# Reading a Nanobody Interface on Ribosomal Silencing Factor RsfS, One Swap at a Time

The target is the ribosomal silencing factor RsfS from the PVC group of bacteria, shown here as a stretch that may be a single domain: MKNETLEIAKKAREALIAKKGEDIIILDVRKLSSVTDFYLVATGRNGPHIKALINEAEAVLSREGLKHYRKAGTSDSEWMVIDFMDLVVHVFSPTTRKYYELERLWSDARIVS

The binder is a nanobody, which meets its target through three loops; this is the starting design: QVQLQESGGGLVQPGGSLRLSCAASGFTSSIFAMGWFRQAPGKEREFVAASIRGGRITNYADSVKGRFTISTDNAKNTVYLQMNSLNSGDTAVYYCAAIVGFRGPPFAAEFYDYWGQGTQVTVSS

A model of the two together, with the target as the first chain:
Amino acid sequence: MKNETLEIAKKAREALIAKKGEDIIILDVRKLSSVTDFYLVATGRNGPHIKALINEAEAVLSREGLKHYRKAGTSDSEWMVIDFMDLVVHVFSPTTRKYYELERLWSDARIVS
Amino acid sequence: QVQLQESGGGLVQPGGSLRLSCAASGFTSSIFAMGWFRQAPGKEREFVAASIRGGRITNYADSVKGRFTISTDNAKNTVYLQMNSLNSGDTAVYYCAAIVGFRGPPFAAEFYDYWGQGTQVTVSS
């Protein structure tokens, strides 16, 4: 189950790379969090790009059998999220990613290569 | 059991001040954000303020910027909302809420996993 989620997250990462997402990472938080197992994090250049990346991630992850629990954000918010329970996808603008100091959130997490 | 307990609501005159408190207990995972939302009768619940990562970052709704201040006592897992220059538009039930883990934006109610019971704030002469 958990290894399957990681492999599915890697497929979504590849799809976001193909859609020109920036600074795309998978964070393994299984040892740090009881809330989720993985984050997939990406940066989009602007609102339309953030929306395109989120839609692509949703399509790939849903095709692989994950059902989202909740989804929030708009392109105007510069932060969109899809929560698949064991995997949470975050897409930010560069400004929002910097403002929330998000690099500090995963300083202790393992980055999946 | 996870609990959020609000206190400090009440009746206040226009221009007055109130301080709300929200104590969190029973959490086994780190809290990403603690926030305040409010709901007036017949209106949708709206974001007021959030303390993110134990107060390292704060957010405010435009309608309360400059009048409200959120602060945190991390040793007690408690957030405070200092409300100054209150007006009739601030009359509402105020709810404390928490996001556990990094699950979503602090201004989006749908990502708050835990909610308090609410405390009434009434601004009237």

Residues are numbered straight along each chain as shown, not by an antibody numbering scheme. RsfS proteins are known for binding the large ribosomal subunit and keeping it from joining the small one. Everything below, structures and outcomes alike, was computed by a prediction model, and none of it has been tested at the bench.

The site on the target has two main parts. One is a helix carrying Tyr99, Tyr100, Leu102, Leu105 and Trp106, with the acidic Glu101 just before it in a loop and Glu103 within it. The other is a sheet, where Trp79, Val81, His90 and Phe92 offer greasy and aromatic surface, while Arg70 and Asp83 add charge. The binder's second loop leaned on the helix, its long third loop covered the sheet and reached the helix, and its first loop touched both.

Each candidate was built on the working design, meaning the best one so far, and replaced it only if predicted to bind better. Pause after each swap and guess.

## The second loop against the helix

The first candidate carried Thr58Glu. Thr58 sat in the second loop, where its backbone hydrogen-bonded to the target's Tyr99. Predicted target affinity, compared with the working design, was similar, so Thr58 stayed. Glu58 kept the same backbone bond. That may be why the new charge mattered little: the listed contact never relied on the side chain.

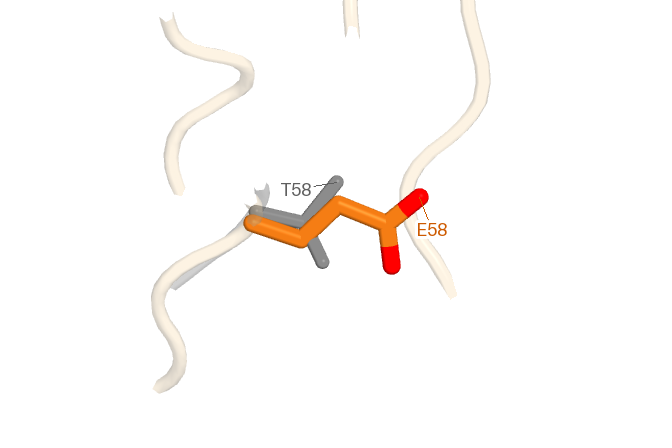
Close-up of Thr58Glu, with the old side chain in gray and the new one in orange; no target residue, which would be blue, is close enough to be drawn. In every panel, a dashed line is a polar contact in that particular model; only those that persist from model to model count as bonds in the text.

Next came Arg53Tyr. In the same loop, Arg53 paired its positive charge with the target's Glu101, hydrogen-bonded to that residue's backbone and packed on Leu105. The Arg53Tyr form of the binder was predicted to grip the target just as tightly, and the working design was unchanged. Tyr53 hydrogen-bonded to the backbone of Tyr100 instead. One polar contact may have made up for another, even with the charge pairing gone.

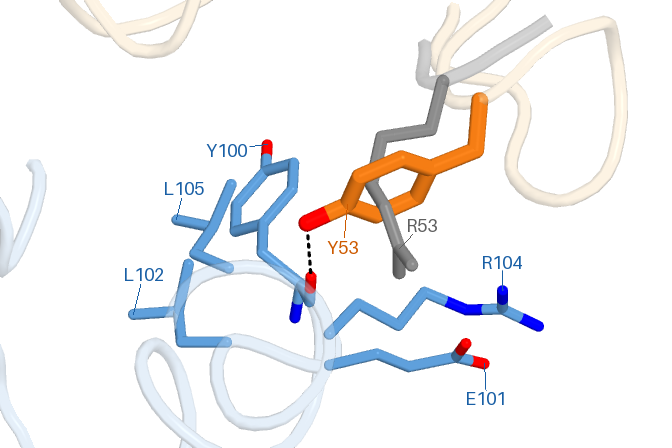
Close-up of Arg53Tyr beside the target's Tyr100, Glu101, Leu102, Arg104 and Leu105.

Position 58 was then revisited with Thr58Leu, trading a small polar side chain for a greasy one. Thr58 still offered only its backbone bond to Tyr99. In the Thr58Leu variant, the modelled bond with the target was as strong as in the working design, which kept its threonine. Leu58 held the backbone bond too, and its side chain found no listed partner. Acidic or greasy, the side chain here seems to point at little that matters.

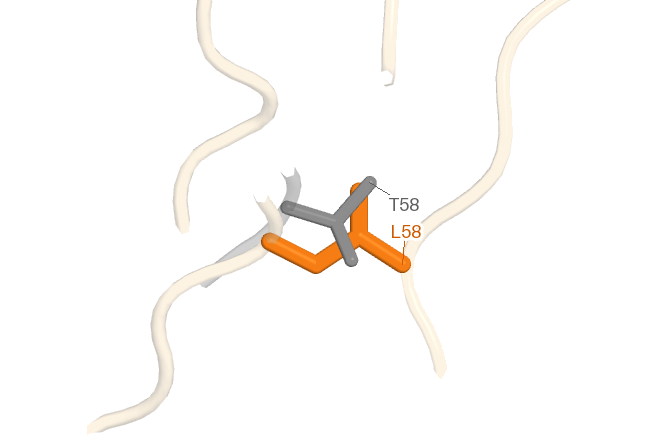
Close-up of Thr58Leu, with no target residue close enough to be drawn.

## The third loop across the sheet

Phe102 lay at the heart of the third loop's contact. Its ring packed among the target's Tyr39, Trp79, His90, Phe92, Leu102, Leu105 and Trp106, while its backbone hydrogen-bonded to Tyr39 and His90. The swap was Phe102Leu. Predicted binding to the target stayed where it was, and so did the working design. Leu102 kept both backbone bonds and most of the packing, losing Phe92. A smaller greasy side chain still suits a greasy pocket, which probably explains the tie.

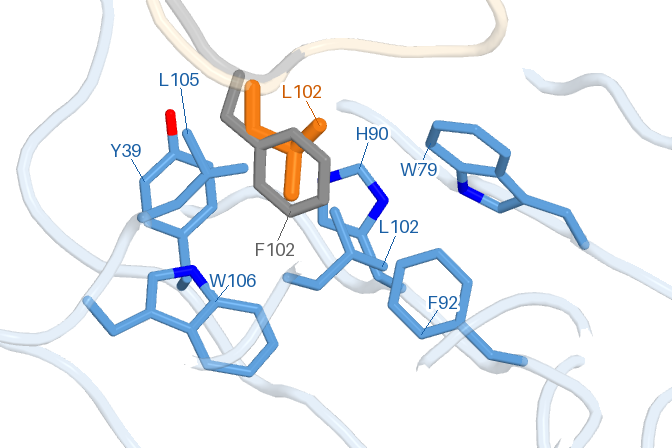
Close-up of Phe102Leu among the target's Tyr39, Trp79, His90, Phe92, Leu102, Leu105 and Trp106.

Farther along the loop, Glu110 hydrogen-bonded through its backbone to the target's Arg70 and packed on Ala72. The candidate was Glu110Tyr. Set against the working design, it was predicted to be a weaker binder of the target, and it was dropped. The model could not place Tyr110 with confidence, so there are no new contacts to read. The larger ring may simply have been hard to fit, but that is a guess.

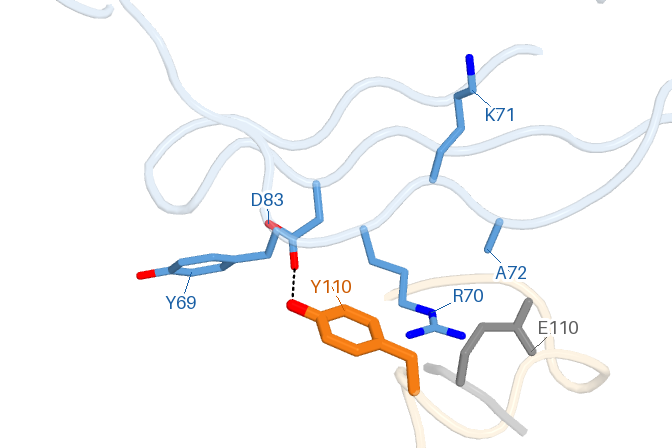
Close-up of Glu110Tyr near the target's Tyr69, Arg70, Lys71, Ala72 and Asp83.

Phe102Lys returned to the central position, putting a charged chain where the phenylalanine ring had been packed among aromatic and greasy residues. Predicted affinity for the target was far lower than the working design's, and Phe102 remained. Lys102 had no reliable placement. The likely reason is charge: a lysine pays a high price for being buried among greasy surfaces, with little there to repay it.

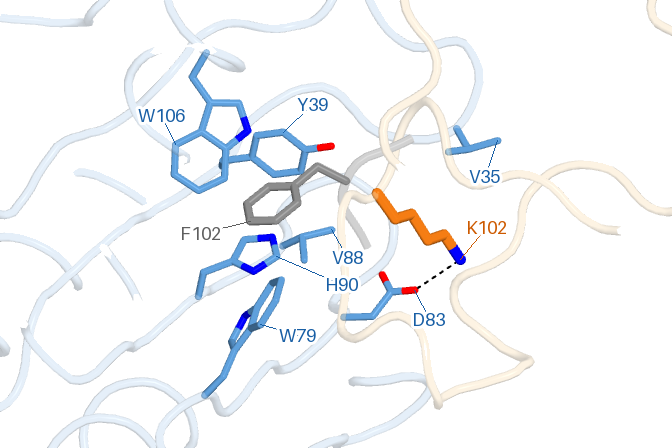
Close-up of Phe102Lys near the target's Val35, Tyr39, Trp79, Asp83, Val88, His90 and Trp106.

The neighbouring Arg103 did several jobs. It formed a salt bridge with the target's Asp83, hydrogen-bonded to the backbone of Met85 and packed on Val35, but it also sat close to the like-charged Arg70. The swap was Arg103His. This form was predicted to grip the target just as tightly, and it was not carried forward. His103 kept only the packing on Val35. Relief from the nearby positive charge may have offset the lost salt bridge.

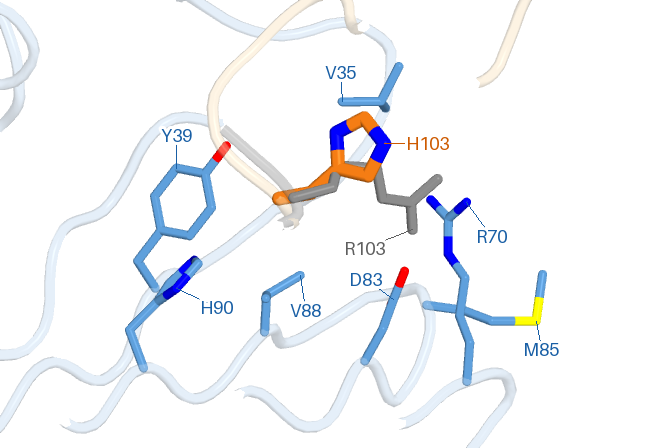
Close-up of Arg103His near the target's Val35, Tyr39, Arg70, Asp83, Met85, Val88 and His90.

## The first loop and the middle of the third

Ser29, in the first loop, hydrogen-bonded to the target's Ser34 at the edge of the site. The candidate was Ser29Lys. Its modelled bond with the target was as strong as the working design's, and the serine was kept. Lys29 rested against Ser34 without the hydrogen bond. At this polar edge, a longer charged chain seems to be tolerated.

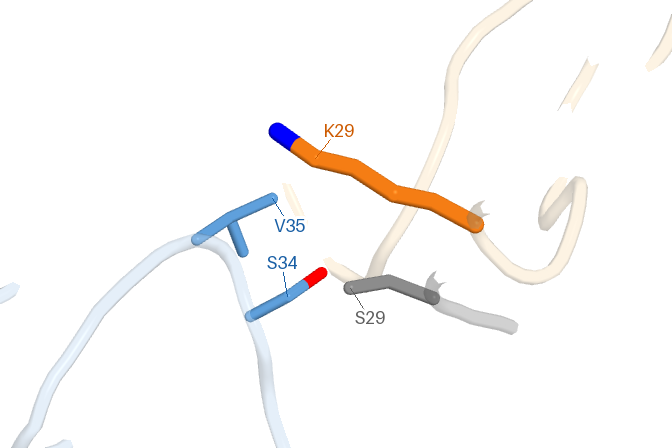
Close-up of Ser29Lys beside the target's Ser34 and Val35.

Pro105, in the middle of the third loop, packed on the target's Trp79 and Val81. The swap was Pro105Ile, one greasy residue for another. Predicted binding stayed where it was, leaving the working design as before. Ile105 covered the same two residues, although Phe32 of the binder lost its listed packing on Trp79 and Leu105. Keeping a greasy side chain against greasy surface is the simplest reading of the tie.

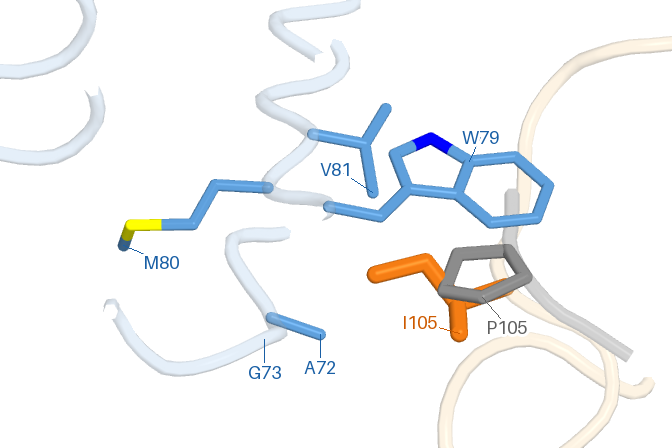
Close-up of Pro105Ile near the target's Ala72, Gly73, Trp79, Met80 and Val81.

Phe32 itself was swapped next, as Phe32Val. This first-loop ring packed on the target's Trp79 and Leu105, linking sheet and helix. Set against the working design, the Phe32Val variant was predicted to be a weaker binder, and Phe32 stayed. Val32 could not be placed reliably. Valine is greasy but much smaller and has no ring, so it probably covers less of Trp79.

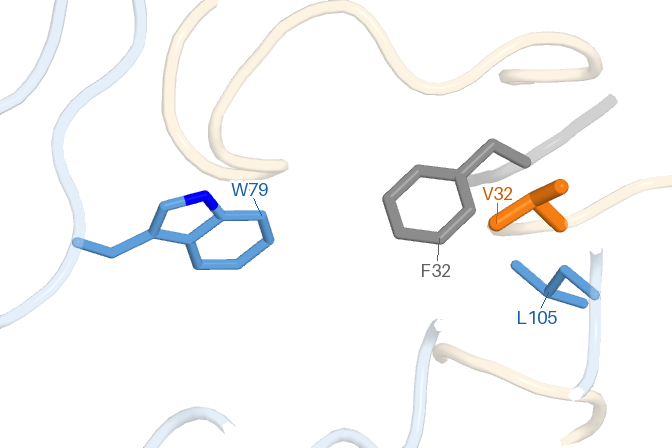
Close-up of Phe32Val beside the target's Trp79 and Leu105.

Phe102Ala then cut the central ring of the third loop down to a single methyl group, removing most of what had packed on the sheet and helix. Predicted affinity was nonetheless similar to the working design's, which did not change. Ala102 still packed on Tyr39 and Trp106 and kept its backbone bond to His90, but the one to Tyr39 was gone. The contacts do not explain why so much lost packing cost so little.

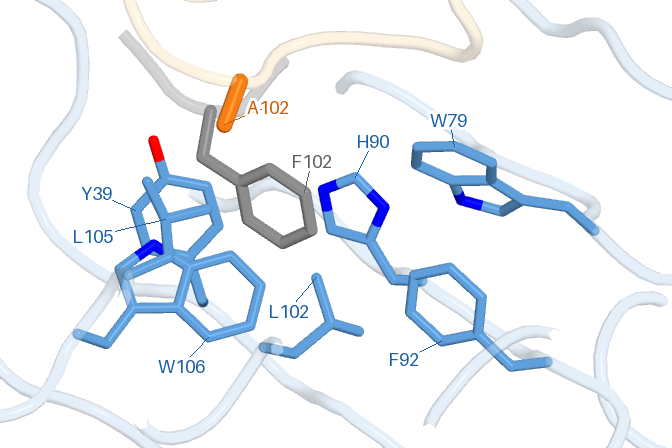
Close-up of Phe102Ala among the target's Tyr39, Trp79, His90, Phe92, Leu102, Leu105 and Trp106.

Two positions along, Gly104 has no side chain and only brushed the target's Trp79, Val81 and His90. The candidate was Gly104Trp. This form was predicted to grip the target less tightly, and the glycine was retained. Trp104 had no dependable placement. A wide, rigid ring system may have been hard to accommodate where there had been no side chain at all.

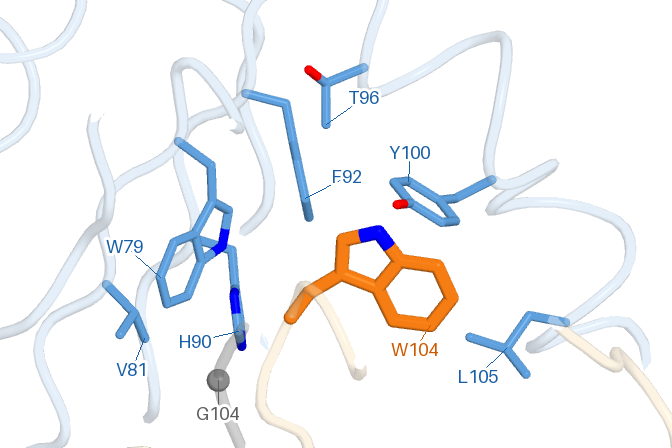
Close-up of Gly104Trp near the target's Trp79, Val81, His90, Phe92, Thr96, Tyr100 and Leu105.

Phe32Leu put a different greasy residue in the first loop, at the place where phenylalanine packed on the target's Trp79 and Leu105. Leucine is larger than valine, but it too lacks a ring. The predicted bond with the target was weaker than in the working design, so Phe32 survived again. Leu32 was not confidently placed either. With both swaps in view, the aromatic ring itself looks useful against Trp79.

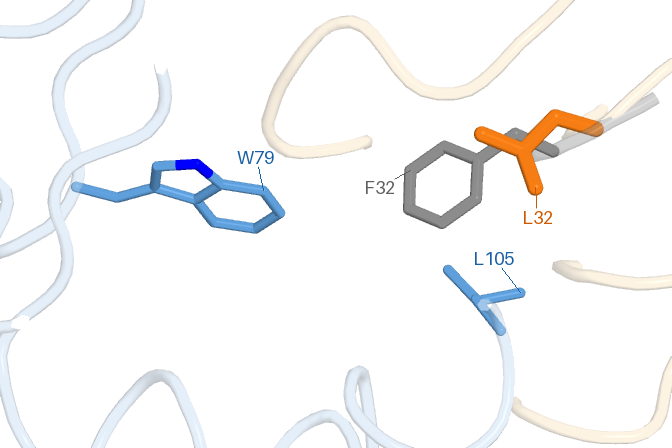
Close-up of Phe32Leu beside the target's Trp79 and Leu105.

Pro105Val tried the other branched greasy residue where proline covered the target's Trp79 and Val81. Predicted binding stayed where it was, and proline was kept. Val105 packed on the same pair, while Arg103 of the binder gained packing on Val88. As with isoleucine, greasy contact was preserved, which is probably what counts here.

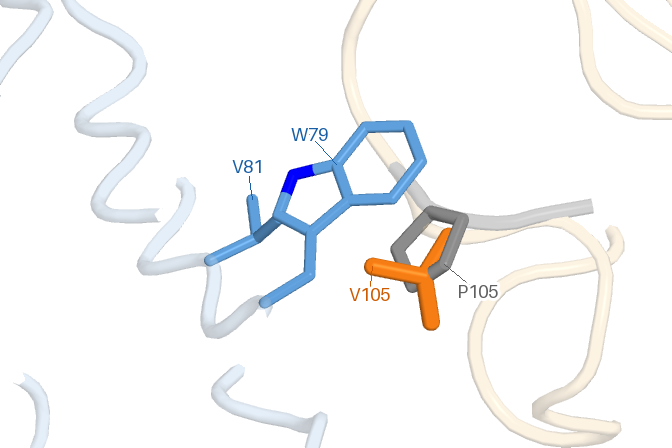
Close-up of Pro105Val beside the target's Trp79 and Val81.

## The length of the third loop

One candidate made three swaps at once: Phe102Trp + Gly104Arg + Phe111Tyr. Phe102 was the central ring, Gly104 only grazed the sheet, and Phe111 packed on the target's Arg70, Lys71, Ala72 and Val81. Set against the working design, this variant was predicted to be a stronger binder of the target, and it became the new working design. Trp102 kept the old contacts and added Val41. Tyr111 packed on Ala72 and Gly73 and hydrogen-bonded to Gly73's backbone. Arg104 sat close to the like-charged Arg70, an apparent drawback, and Glu110 lost its listed contacts. The larger ring and the new hydrogen bond are plausible helps, but the three swaps cannot be separated.

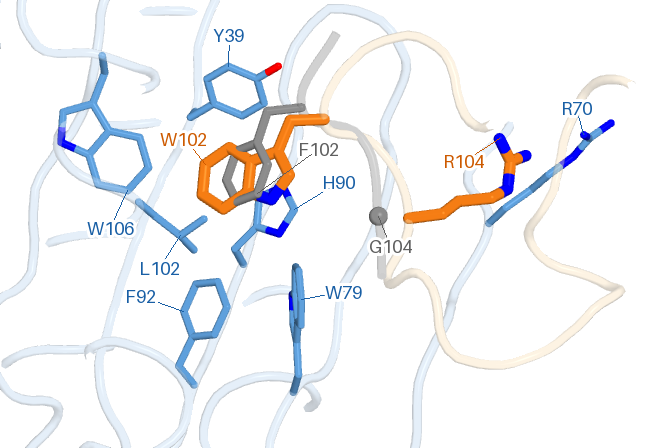
Close-up of Phe102Trp and Gly104Arg near the target's Tyr39, Arg70, Trp79, His90, Phe92, Leu102 and Trp106.

## The second loop and the helix again

The next candidate combined Ile52Phe + Ile57Ser + Arg104Gly. In the second loop, Ile52 packed on the target's Tyr100, and Ile57 on Tyr99 and Tyr100; Arg104, newly arrived in the third loop, lay near Arg70. Predicted affinity was far lower than the working design's, and all three swaps were discarded. None of the new residues could be placed with confidence. Serine is small and polar, a poor match for two tyrosine rings, but the blame cannot be assigned within the trio.

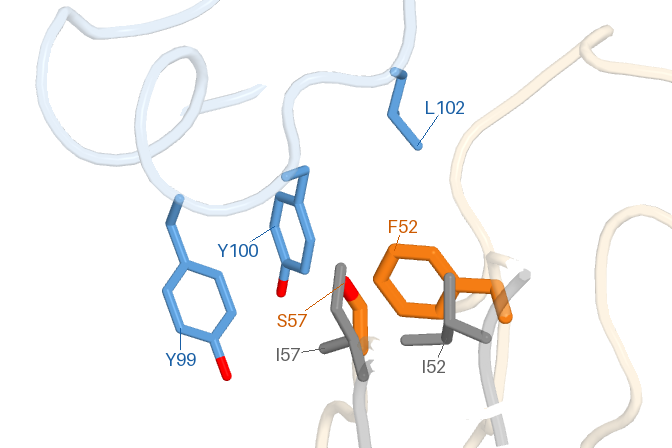
Close-up of Ile57Ser and Ile52Phe near the target's Tyr99, Tyr100 and Leu102.

Arg53Glu reversed the charge at a position already seen with tyrosine. In the current working design, Arg53 hydrogen-bonded to the backbone of the target's Glu101 and packed on Leu105. The Arg53Glu form was predicted to grip the target far less tightly, and Arg53 held its place. Glu53 had no trustworthy pose. The probable reason is repulsion, since the swap sets one acid close to another, Glu101.

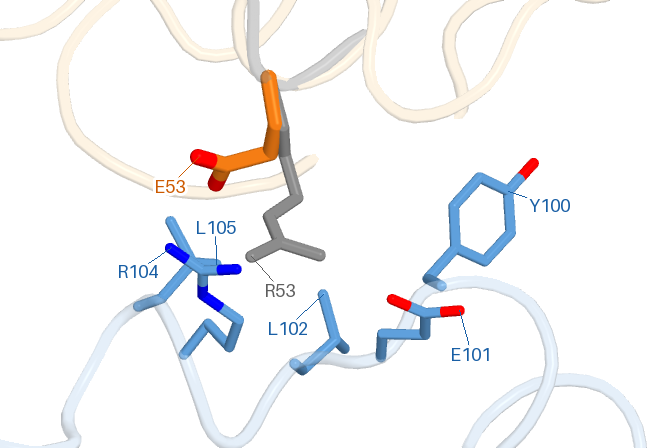
Close-up of Arg53Glu, laid onto the earlier design's pose, near the target's Tyr100, Glu101, Leu102, Arg104 and Leu105.

Arg53Gly removed the side chain entirely, giving up that hydrogen bond to Glu101's backbone and the packing on Leu105. In this variant, the predicted bond with the target was stronger than in the working design, and Gly53 was carried forward. Gly53 made no steady contact of its own. Ile52 lost its packing on Tyr100, while Arg103 gained packing on Asp83. These changes do not clearly account for the gain.

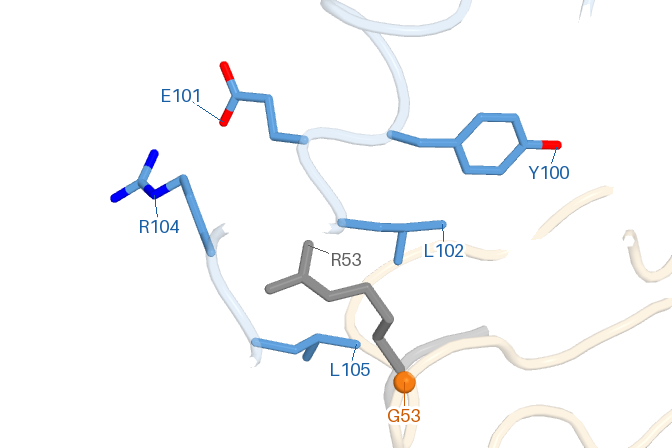
Close-up of Arg53Gly near the target's Tyr100, Glu101, Leu102, Arg104 and Leu105.

Ile52Phe now appeared alone, next to the new glycine. Ile52 had come to do little more than graze the target's Tyr100 and Leu102. Predicted binding to the target got better, and Phe52 joined the working design. Its ring packed on Trp79, Tyr100 and Leu102. Nearby, Arg56 gained hydrogen bonds to the backbone of Tyr100 and Glu101, while Asn59 lost its bonds to Tyr99 and Tyr100. A larger aromatic side chain among greasy and aromatic neighbours is the likeliest reason.

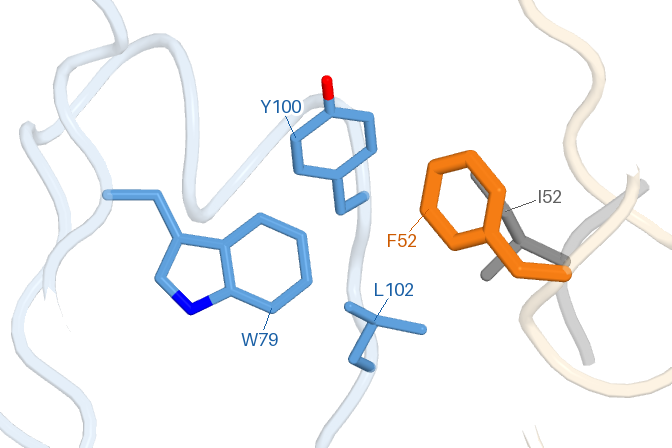
Close-up of Ile52Phe beside the target's Trp79, Tyr100 and Leu102.

That candidate was the overall best, predicted to bind far better than the starting design. It carries Ile52Phe, Arg53Gly, Phe102Trp, Gly104Arg and Phe111Tyr: QVQLQESGGGLVQPGGSLRLSCAASGFTSSIFAMGWFRQAPGKEREFVAASFGGGRITNYADSVKGRFTISTDNAKNTVYLQMNSLNSGDTAVYYCAAIVGWRRPPFAAEYYDYWGQGTQVTVSS

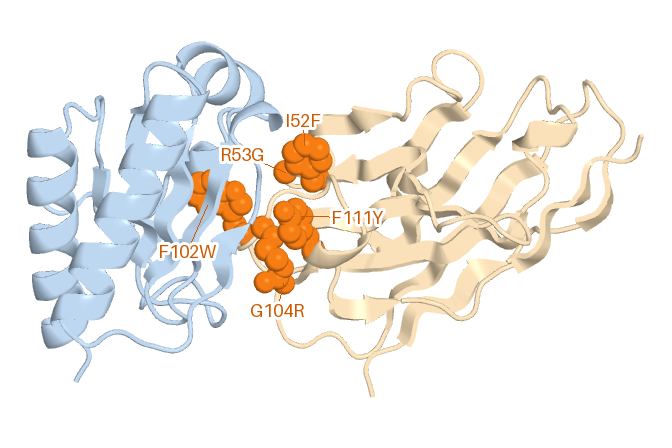
The whole final complex, with the target in pale blue, the binder in pale orange, and the side chains that differ from the start as orange spheres.

## What this target wants from a binder

The predictions favor greasy, mostly aromatic side chains where sheet and helix meet. Position 32 appears to need its phenylalanine, as neither valine nor leucine replaced it without a predicted loss. Position 52 favors phenylalanine over isoleucine, at least beside Gly53. The failed trio that included the same swap was built with Arg53 in place, so suspicion falls on its other two members or on that setting.

Position 102 is best kept uncharged. Leucine and alanine were predicted to match phenylalanine there, while lysine was a large setback. Tryptophan came with a gain, but only alongside Gly104Arg and Phe111Tyr, so its own share is unknown. Position 105 accepts proline, isoleucine or valine, all greasy enough to cover Trp79 and Val81.

Charge needs care. Near Glu101, an acid at position 53 is the choice to avoid; tyrosine matched arginine in the starting design, and glycine later surpassed arginine. At position 103, arginine can pair with Asp83, yet histidine was predicted to do as well. Position 104 did poorly with tryptophan, while arginine there is supported only as part of a group. Tyrosine at position 110 is also disfavored.

Positions 29 and 58 tolerated the swaps tried, which makes them reasonable places to change for other purposes. The broader lesson is to match greasy surface with greasy side chains, keep like charges apart, and remember that a lost contact does not always mean a predicted loss of binding.